# Design review: a nanobody against an ADF-H domain-containing protein

The target was an ADF-H domain-containing protein from Mesangiospermae.

Target sequence, possibly a single domain of the protein: MANSASGLAVNDECKFKFQELKTRRGFRFIVFKIDDKAMEIKVERLGQTAEGYEDFAATLPADECRYAVYDLDFVTDENCQKSKIFFFSLVHG

Starting nanobody (VHH), numbered sequentially along the chain: QVQLQESGGGLVQPGGSLRLSCAASGTMADIIRIGWYRQAPGKERELVASILLDGKAYYAESVEGRFTISRDNVKNTLYLQMNSLKPEDTAMYYCRDDFLDSWGQGTQVTVSS

The two are predicted to dock like this:
């Protein structure tokens, strides 16, 4: 429906891929966008686990908003491997 | 997982106002999209309003201009300010994390003269 701001849907792929990232850490990041024509949030990009922040940043448009989740791997001062998931709303200007 | 608890429902006369709250047990800033849904007796749950991580809000046509959704990521709370209430707004109201498909228990709103 062209006039429905009330009906912004979440595409099922968003839910599946987000759950997969959270439970299996199978992606480095996920980029989401709003598709204004379909009035839904969709997956735009899936980051492979070998990718990093530079790959993530390179996919962002200069003048459009995106939402993202990023799985950051790091090693603590005690040499323990850790992972933390970060959430973004992004405007690249 | 985030647990959600609604509050603020009650009985109100037509034209009245209520403010609903939804407390999240986890970190609200980790919720990309959260919204309010309602279910009247004998009807399916319907979206009332949703809000994204950056504060962009969307409303059902039946409530636009009367209801305002907001999120406070510091207090981990979602709000729904409901003004100019009508009998057709009577329903059980739920908050929901749309990406995790997590629901609260609901709070009843009854608009009756």
């Amino acid at each position: 429906m062209a006039n429905s701001a009330s009906g912004l849907a979440v595409n099922d792929e968003c839910k599946f891929k987000f759950q997969e990232l959270k439970t299996r850490r199978g992606f480095r990041f996920i980029v989401f966008k709003i598709d204004d024509k379909a009035m839904e949030i969709k997956v735009e990009r899936l980051g492979q686990t070998a990718e990093g922040y530079e790959d993530f940043a390179a996919t962002l448009p200069a003048d459009e908003c995106r939402y993202a989740v990023y799985d950051l791997d790091f090693v603590t001062d005690e040499n323990c491997q850790k992972s933390k998931i970060f959430f973004f709303s992004l405007v690249h200007g | 997982q985030v647990q959600l608890q609604e509050s603020g429902g009650g009985l109100v006369q037509p034209g009245g106002s209520l403010r609903l709250s939804c407390a999240a047990s986890g970190t609200m800033a980790d919720i990309i999209r959260i919204g309010w849904y309602r279910q009247a007796p004998g009807k399916e749950r319907e979206l009332v309003a949703s809000i994204l991580l950056d504060g962009k809000a969307y409303y059902a046509e039946s409530v636009e201009g009367r209801f305002t959704i907001s999120r406070d990521n510091v207090k981990n709370t979602l709000y729904l300010q409901m003004n100019s209430l009508k009998p057709e707004d009577t329903a059980m109201y739920y908050c929901r994390d749309d990406f995790l498909d997590s629901w609260g228990q609901g709070t009843q709103v009854t608009v009756s003269s």

All structures and binding effects described here were predicted by computation, and none was measured experimentally.

## 1. Y58L

With Y58L in the binder's CDR2, the modelled interface deteriorated. Tyr58 had rested against target Leu8 and Met39, whereas the leucine candidate could not be placed on the target with confidence. The smaller side chain may have been unable to span those hydrophobic residues, but there were no reliable new contacts to confirm this. The starting design remained the current lead.

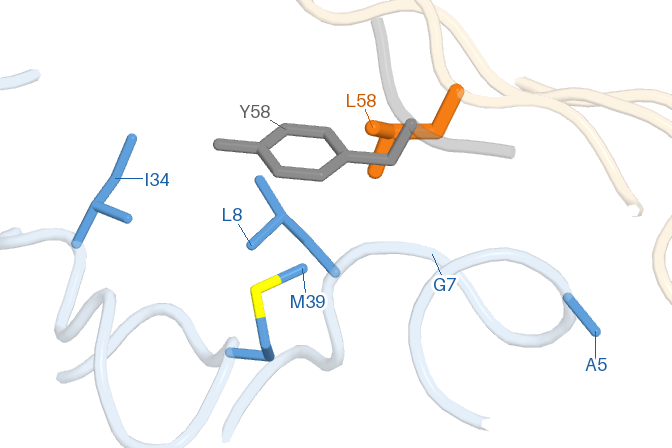
Y58L beside target Leu8, Ile34 and Met39, with the old side chain in gray, the new one in orange and target residues in blue. In every panel, a dashed line is a polar contact in that particular model; the discussion ignores those that don't recur across predictions.

## 2. L53D

L53D, also in CDR2, was predicted to destabilize the complex and was dropped. Binder Leu53 had lain against the ring of target Phe87, and no dependable binding arrangement emerged with aspartate. A likely reason was the cost of stripping water from a carboxylate beside a nonpolar ring.

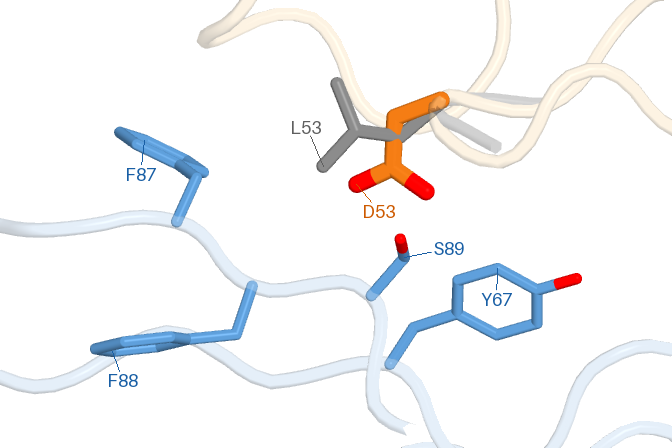
L53D, laid onto the earlier design's pose, with target Tyr67, Phe87, Phe88 and Ser89.

## 3. L52V + Y58F

The modelled interface deteriorated under the CDR2 pair L52V + Y58F, so neither mutation was kept. Binder Leu52 had contacted target Ile34 and Tyr67, while Tyr58 covered target Leu8 and Met39. Although both replacements were conservative, the candidate's position on the target became uncertain. The shorter reach of valine, the missing tyrosine hydroxyl or both could have been responsible.

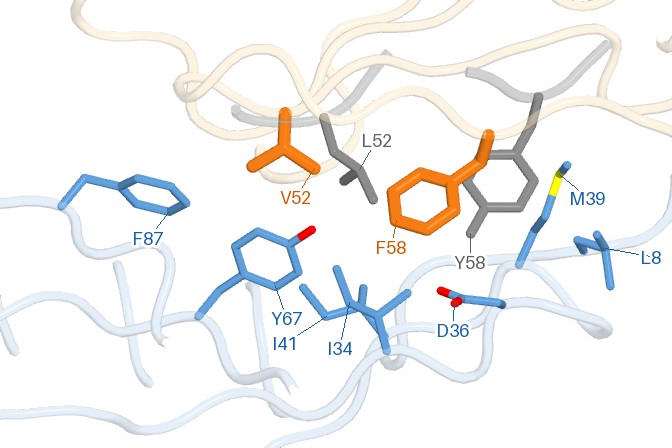
L52V + Y58F among target Leu8, Ile34, Met39 and Tyr67.

## 4. L100E

L100E in CDR3 improved the modelled interface. Binder Leu100 had offered only nonpolar contact with target Phe18. Glutamate preserved that contact and added a hydrogen bond to Gln19 and a salt bridge to Lys22 on the same target helix. It probably suited this spot because its methylene groups could lie along the ring while its carboxylate reached polar partners.

Elsewhere, binder Ile32 gained contact with target Tyr67, and binder Leu53 replaced Asp54 against target Ser89. This candidate became the current lead.

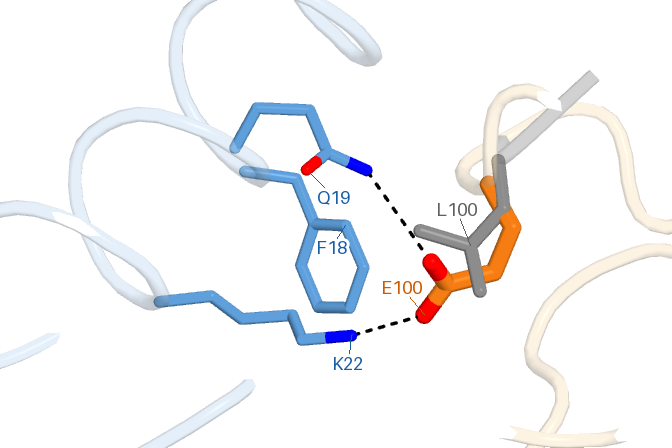
L100E facing target Phe18, Gln19 and Lys22.

## 5. D30N

The CDR1 mutation D30N left the modelled interface essentially unchanged. Binder Asp30 had leaned on target Phe87, and the similarly sized asparagine did likewise, suggesting that the negative charge mattered little there. The current lead retained aspartate.

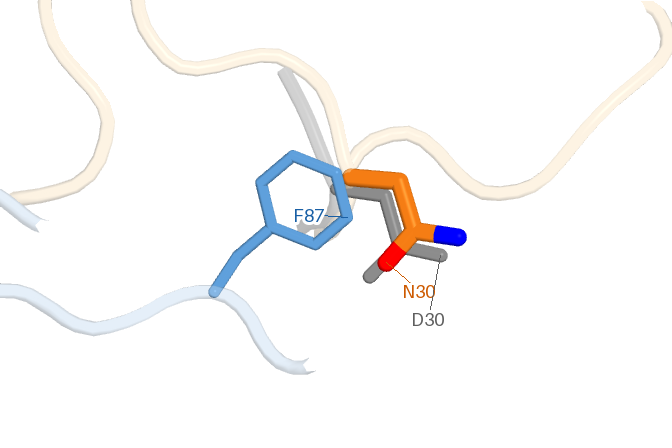
D30N next to target Phe87.

## 6. R33L

R33L in CDR1 was predicted to stabilize the complex. Binder Arg33 had hydrogen-bonded to the backbone of target Leu8 and touched Val10. Leucine gave up those interactions for nonpolar contact with Leu8, and binder Ile32 lost its contact with target Tyr67.

The hydrogen bond may not have repaid the cost of holding a charged group against this hydrophobic target loop. The mutation was carried forward with L100E in the current lead.

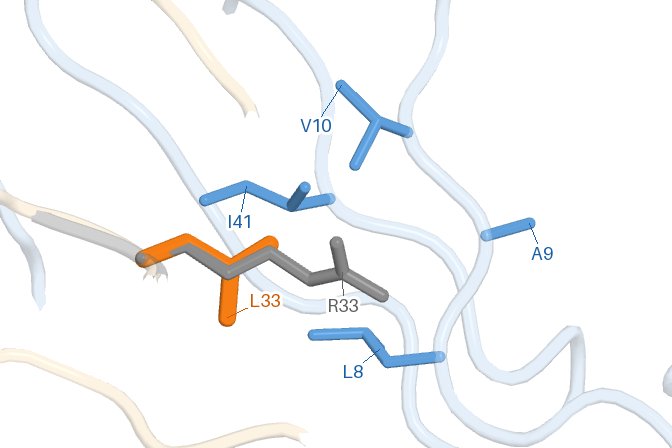
R33L alongside target Leu8, Ala9, Val10 and Ile41.

## 7. K56I

Predicted stability stayed about level with K56I in CDR2. Binder Lys56 had formed a salt bridge with target Asp36, whereas isoleucine only grazed target Tyr67. The salt bridge apparently contributed little overall, as is common when water competes for both charges. The mutation was not adopted.

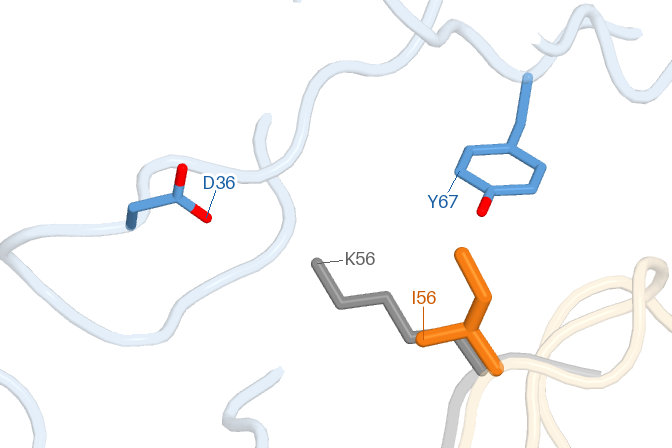
K56I with target Asp36 and Tyr67.

## 8. I32Y

With I32Y in CDR1, the modelled interface deteriorated sharply. Binder Ile32 had sat against target Phe32 and Phe87. Tyrosine still met Phe87, but left Phe32 and reached target Phe18 and Val69. Contacts also disappeared between binder Asp30 and target Phe87, and between binder Phe99 and target Cys14.

These losses suggested that the bulky, rigid ring displaced its neighbors as it found new partners. The current lead kept Ile32.

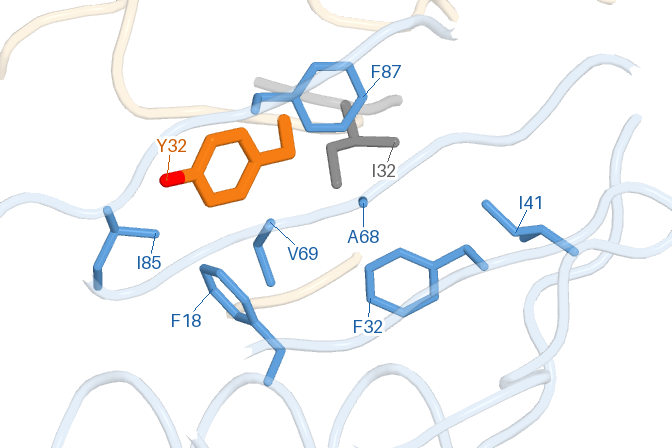
I32Y among target Phe18, Phe32, Val69 and Phe87.

## 9. L33M + D54N

Together, L33M + D54N, in CDR1 and CDR2 respectively, were predicted to destabilize the complex greatly and were discarded. Binder Met33 maintained contact with target Leu8 and extended to Val10. Binder Asp54 had touched and hydrogen-bonded to target Tyr67, but asparagine transferred both interactions to target Ser89.

The changes spread further. Binder Asp101 gained a salt bridge to target Lys15, and binder Ile32 exchanged target Phe32 for Phe18. Binder Asp30 and Glu100 lost contact with target Phe87 and Phe18, respectively. Losing the Tyr67 hydrogen bond was a plausible cause, but neither mutation was tested alone.

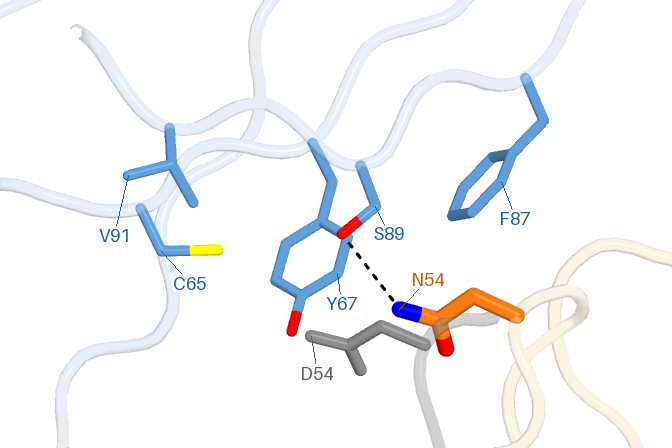
D54N near target Tyr67, Phe87, Ser89 and Val91.

## 10. I32M

I32M in CDR1 made no appreciable difference to the modelled interface. Methionine preserved the contacts of isoleucine with target Phe32 and Phe87 and also reached Tyr67 and Ala68. Its flexible chain probably fitted where tyrosine's ring had not, although the cost of ordering that chain may have offset the extra contact. The current lead was unchanged.

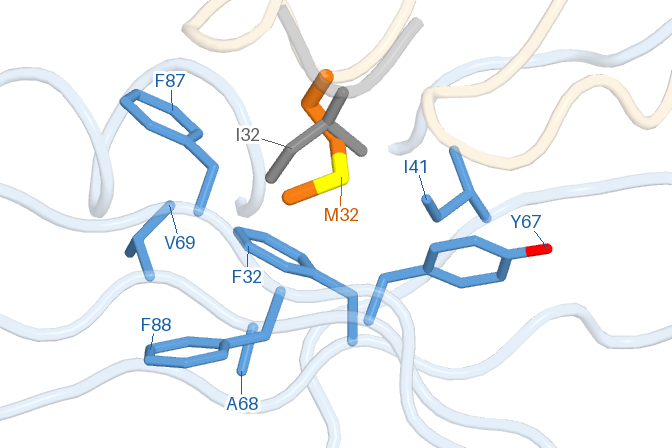
I32M surrounded by target Phe32, Tyr67, Ala68 and Phe87.

## 11. D30E

Lengthening an acidic CDR1 side chain through D30E had a roughly neutral predicted effect. Glutamate rested on target Phe87 as aspartate had, and binder framework residue Glu61 picked up contact with target Ala5. Together with D30N, this suggested that position 30 tolerated modest changes in length or charge. Asp30 stayed in place.

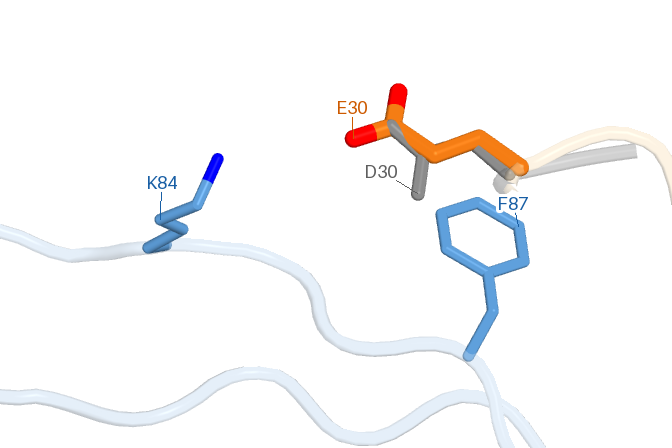
D30E beside target Lys84 and Phe87.

## 12. L53S

The modelled interface held steady with L53S in CDR2. In the current lead, binder Leu53 contacted target Phe87 and Ser89, and serine replaced that packing with a hydrogen bond to Ser89. The exchange seemed about even, so the earlier result with aspartate more likely reflected its charge than the absence of leucine. Serine was not carried forward.

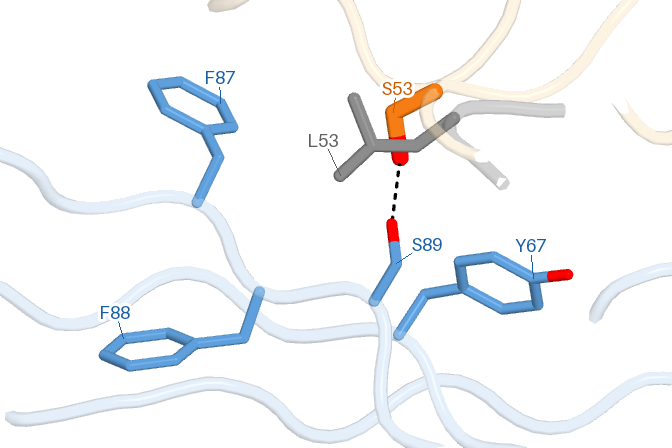
L53S near target Tyr67, Phe87, Phe88 and Ser89.

## 13. S50I

S50I in CDR2 was predicted to destabilize the complex severely and was set aside. Binder Ser50 had only brushed target Leu8. Isoleucine made fuller contact with it, and binder Leu33 gained contact with target Val10. These contacts did not explain the result. One possibility was that a side chain branching so close to the backbone strained a confined site.

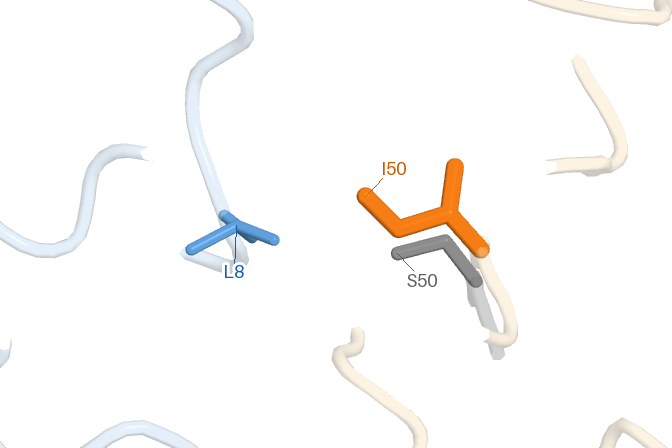
S50I next to target Leu8.

## 14. Y59Q + F99L

The modelled interface improved with Y59Q + F99L, in CDR2 and CDR3 respectively. Binder position 59 was peripheral: tyrosine had skimmed target Ser4 and Gly7, and glutamine skimmed only Gly7. Binder Phe99 had nestled among target Val10, Cys14, Phe18, Phe32 and Ile41. Leucine no longer reached Val10 or Ile41, but kept the rest, along with a hydrogen bond from its backbone to target Gln19.

Binder Ile32 and Glu61 gained contact with target Tyr67 and Ala5, respectively, while binder Glu100 lost its hydrogen bond to Gln19. Smaller side chains may have let the nanobody settle more comfortably, though the benefit could not be assigned to either mutation. Both joined R33L and L100E in the current lead.

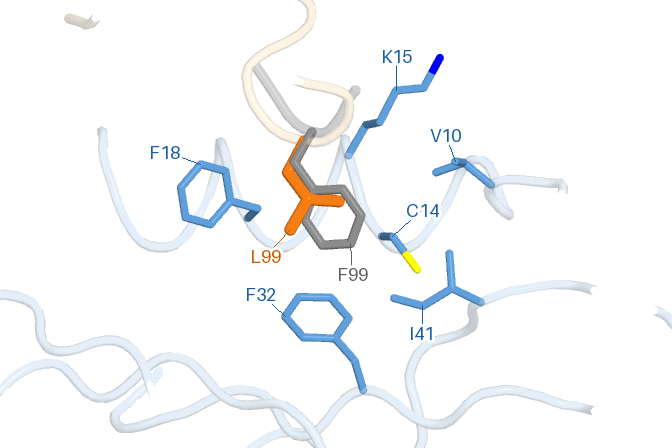
F99L among target Val10, Cys14, Phe18, Phe32 and Ile41.

## 15. Y58D

Y58D in CDR2 caused the modelled interface to deteriorate markedly. Binder Tyr58 had still covered target Leu8 and Met39, and the aspartate candidate yielded no trustworthy placement. A short, charged side chain was presumably a poor match for that nonpolar surface. The current lead kept tyrosine.

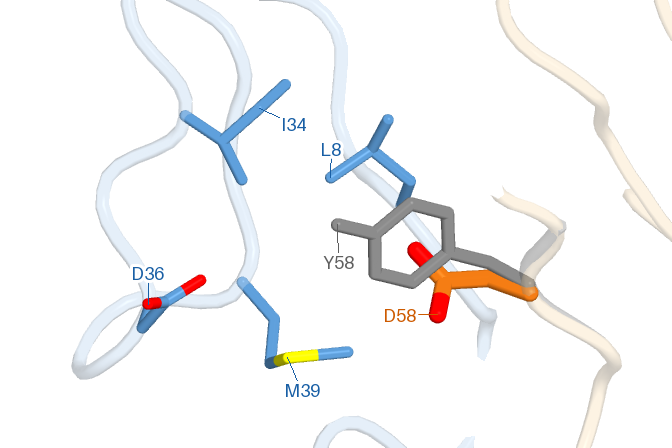
Y58D, superimposed on the earlier design's pose, with target Leu8, Ile34, Asp36 and Met39.

## 16. L53F + L99A

The combination L53F + L99A, spanning CDR2 and CDR3, was predicted to destabilize the complex strongly. Binder Leu53 had lain along target Phe87, Phe88 and Ser89, while binder Leu99 met target Cys14, Phe18 and Phe32. How the candidate would sit on the target was unresolved. Phenylalanine could have crowded the strand, or alanine could have left a hydrophobic gap, but the effects could not be separated. Neither mutation was retained.

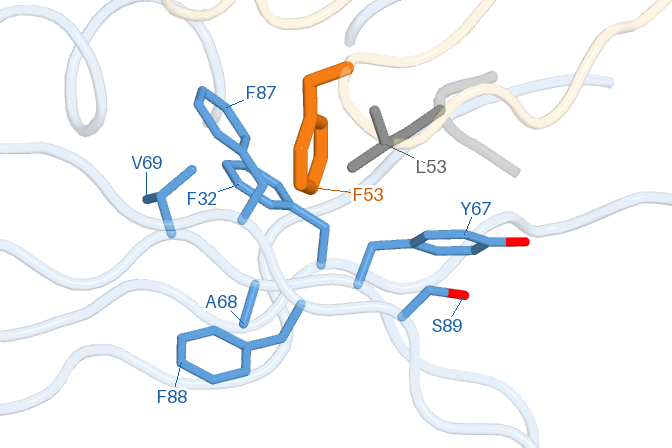
L53F near target Tyr67, Phe87, Phe88 and Ser89.

## 17. L99E

After L99E in CDR3, the modelled interface deteriorated steeply. Binder Leu99 had combined nonpolar contacts at target Cys14, Phe18 and Phe32 with a backbone hydrogen bond to target Gln19. Glutamate gave no reliable pose, probably because it would have buried a charge in that hydrophobic cluster. At neighboring position 100, by contrast, the same residue had target Lys22 as a partner. Leu99 remained in the current lead.

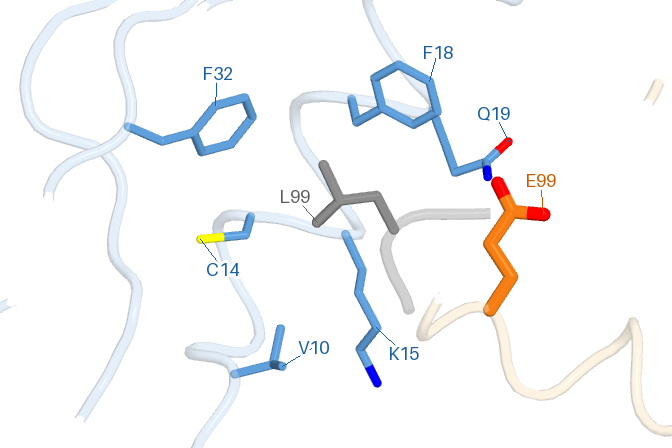
L99E, overlaid on the earlier design's pose, with target Cys14, Phe18, Gln19 and Phe32.

## 18. S50N

S50N in CDR2 left predicted stability much as it was and was not adopted. Where serine had made only glancing contact, asparagine rested against target Leu8 and hydrogen-bonded to its backbone. Binder Leu52 and Tyr58 gained contact with target Leu8 and Gly7, respectively, but the backbone of binder Leu99 lost its hydrogen bond to target Gln19.

The gains and the loss may have cancelled. Set against S50I, the result suggested that this site suited compact polar residues.

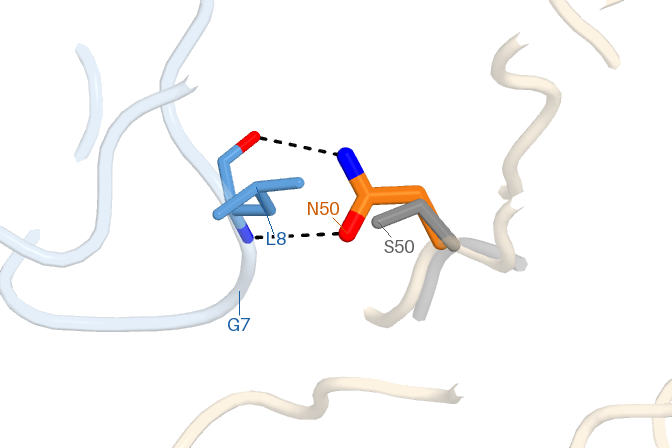
S50N beside target Gly7 and Leu8.

## The final design

Candidate 14 was the best design overall, carrying R33L + Y59Q + F99L + L100E. Its modelled interface was greatly improved over that of the starting nanobody, although it was predicted with only moderate confidence.

Final sequence: QVQLQESGGGLVQPGGSLRLSCAASGTMADIILIGWYRQAPGKERELVASILLDGKAYQAESVEGRFTISRDNVKNTLYLQMNSLKPEDTAMYYCRDDLEDSWGQGTQVTVSS

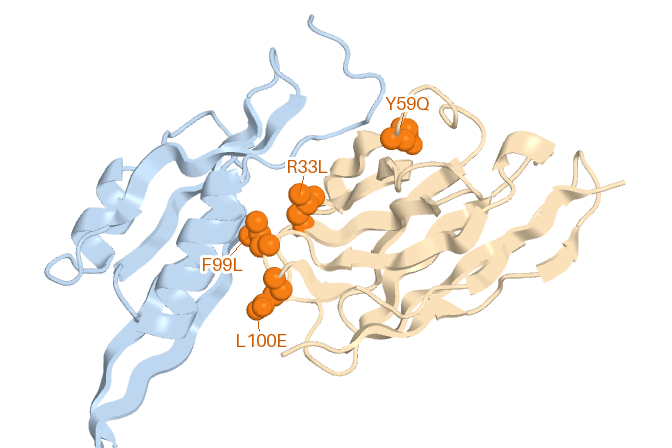
The whole final complex, with the target in pale blue, the binder in pale orange and the side chains changed by R33L + Y59Q + F99L + L100E as orange spheres.

## What the target wanted from a binder

The predictions favored medium-sized aliphatic side chains against the target's hydrophobic face. Binder Ile32 met target Phe32, Tyr67 and Phe87, with methionine an equal alternative. Binder Leu33 suited target Leu8 better than arginine did, and binder Leu99, introduced together with Gln59, covered target Cys14, Phe18 and Phe32. Binder Leu52 against target Ile34 and Tyr67, and Tyr58 against target Leu8 and Met39, extended this surface. Every candidate that replaced Tyr58 was predicted to destabilize the complex.

Among polar residues, the predictions favored binder Glu100, which paired with target Lys22 while touching Phe18. They also supported keeping binder Asp54 for its hydrogen bond to target Tyr67, although that evidence came from a paired mutation. Binder position 50 accepted serine or asparagine, and position 53 accepted leucine or serine. The mutations tried at positions 30 and 56 made little difference.

The predictions argued against acidic residues at binder positions 53, 58 and 99, tyrosine at 32 and isoleucine at 50, as well as the pairs L33M + D54N and L53F + L99A. Added contacts alone were a poor guide. The favored pattern was nonpolar side chains that fitted without crowding, with a charge added where the target offered an opposite one.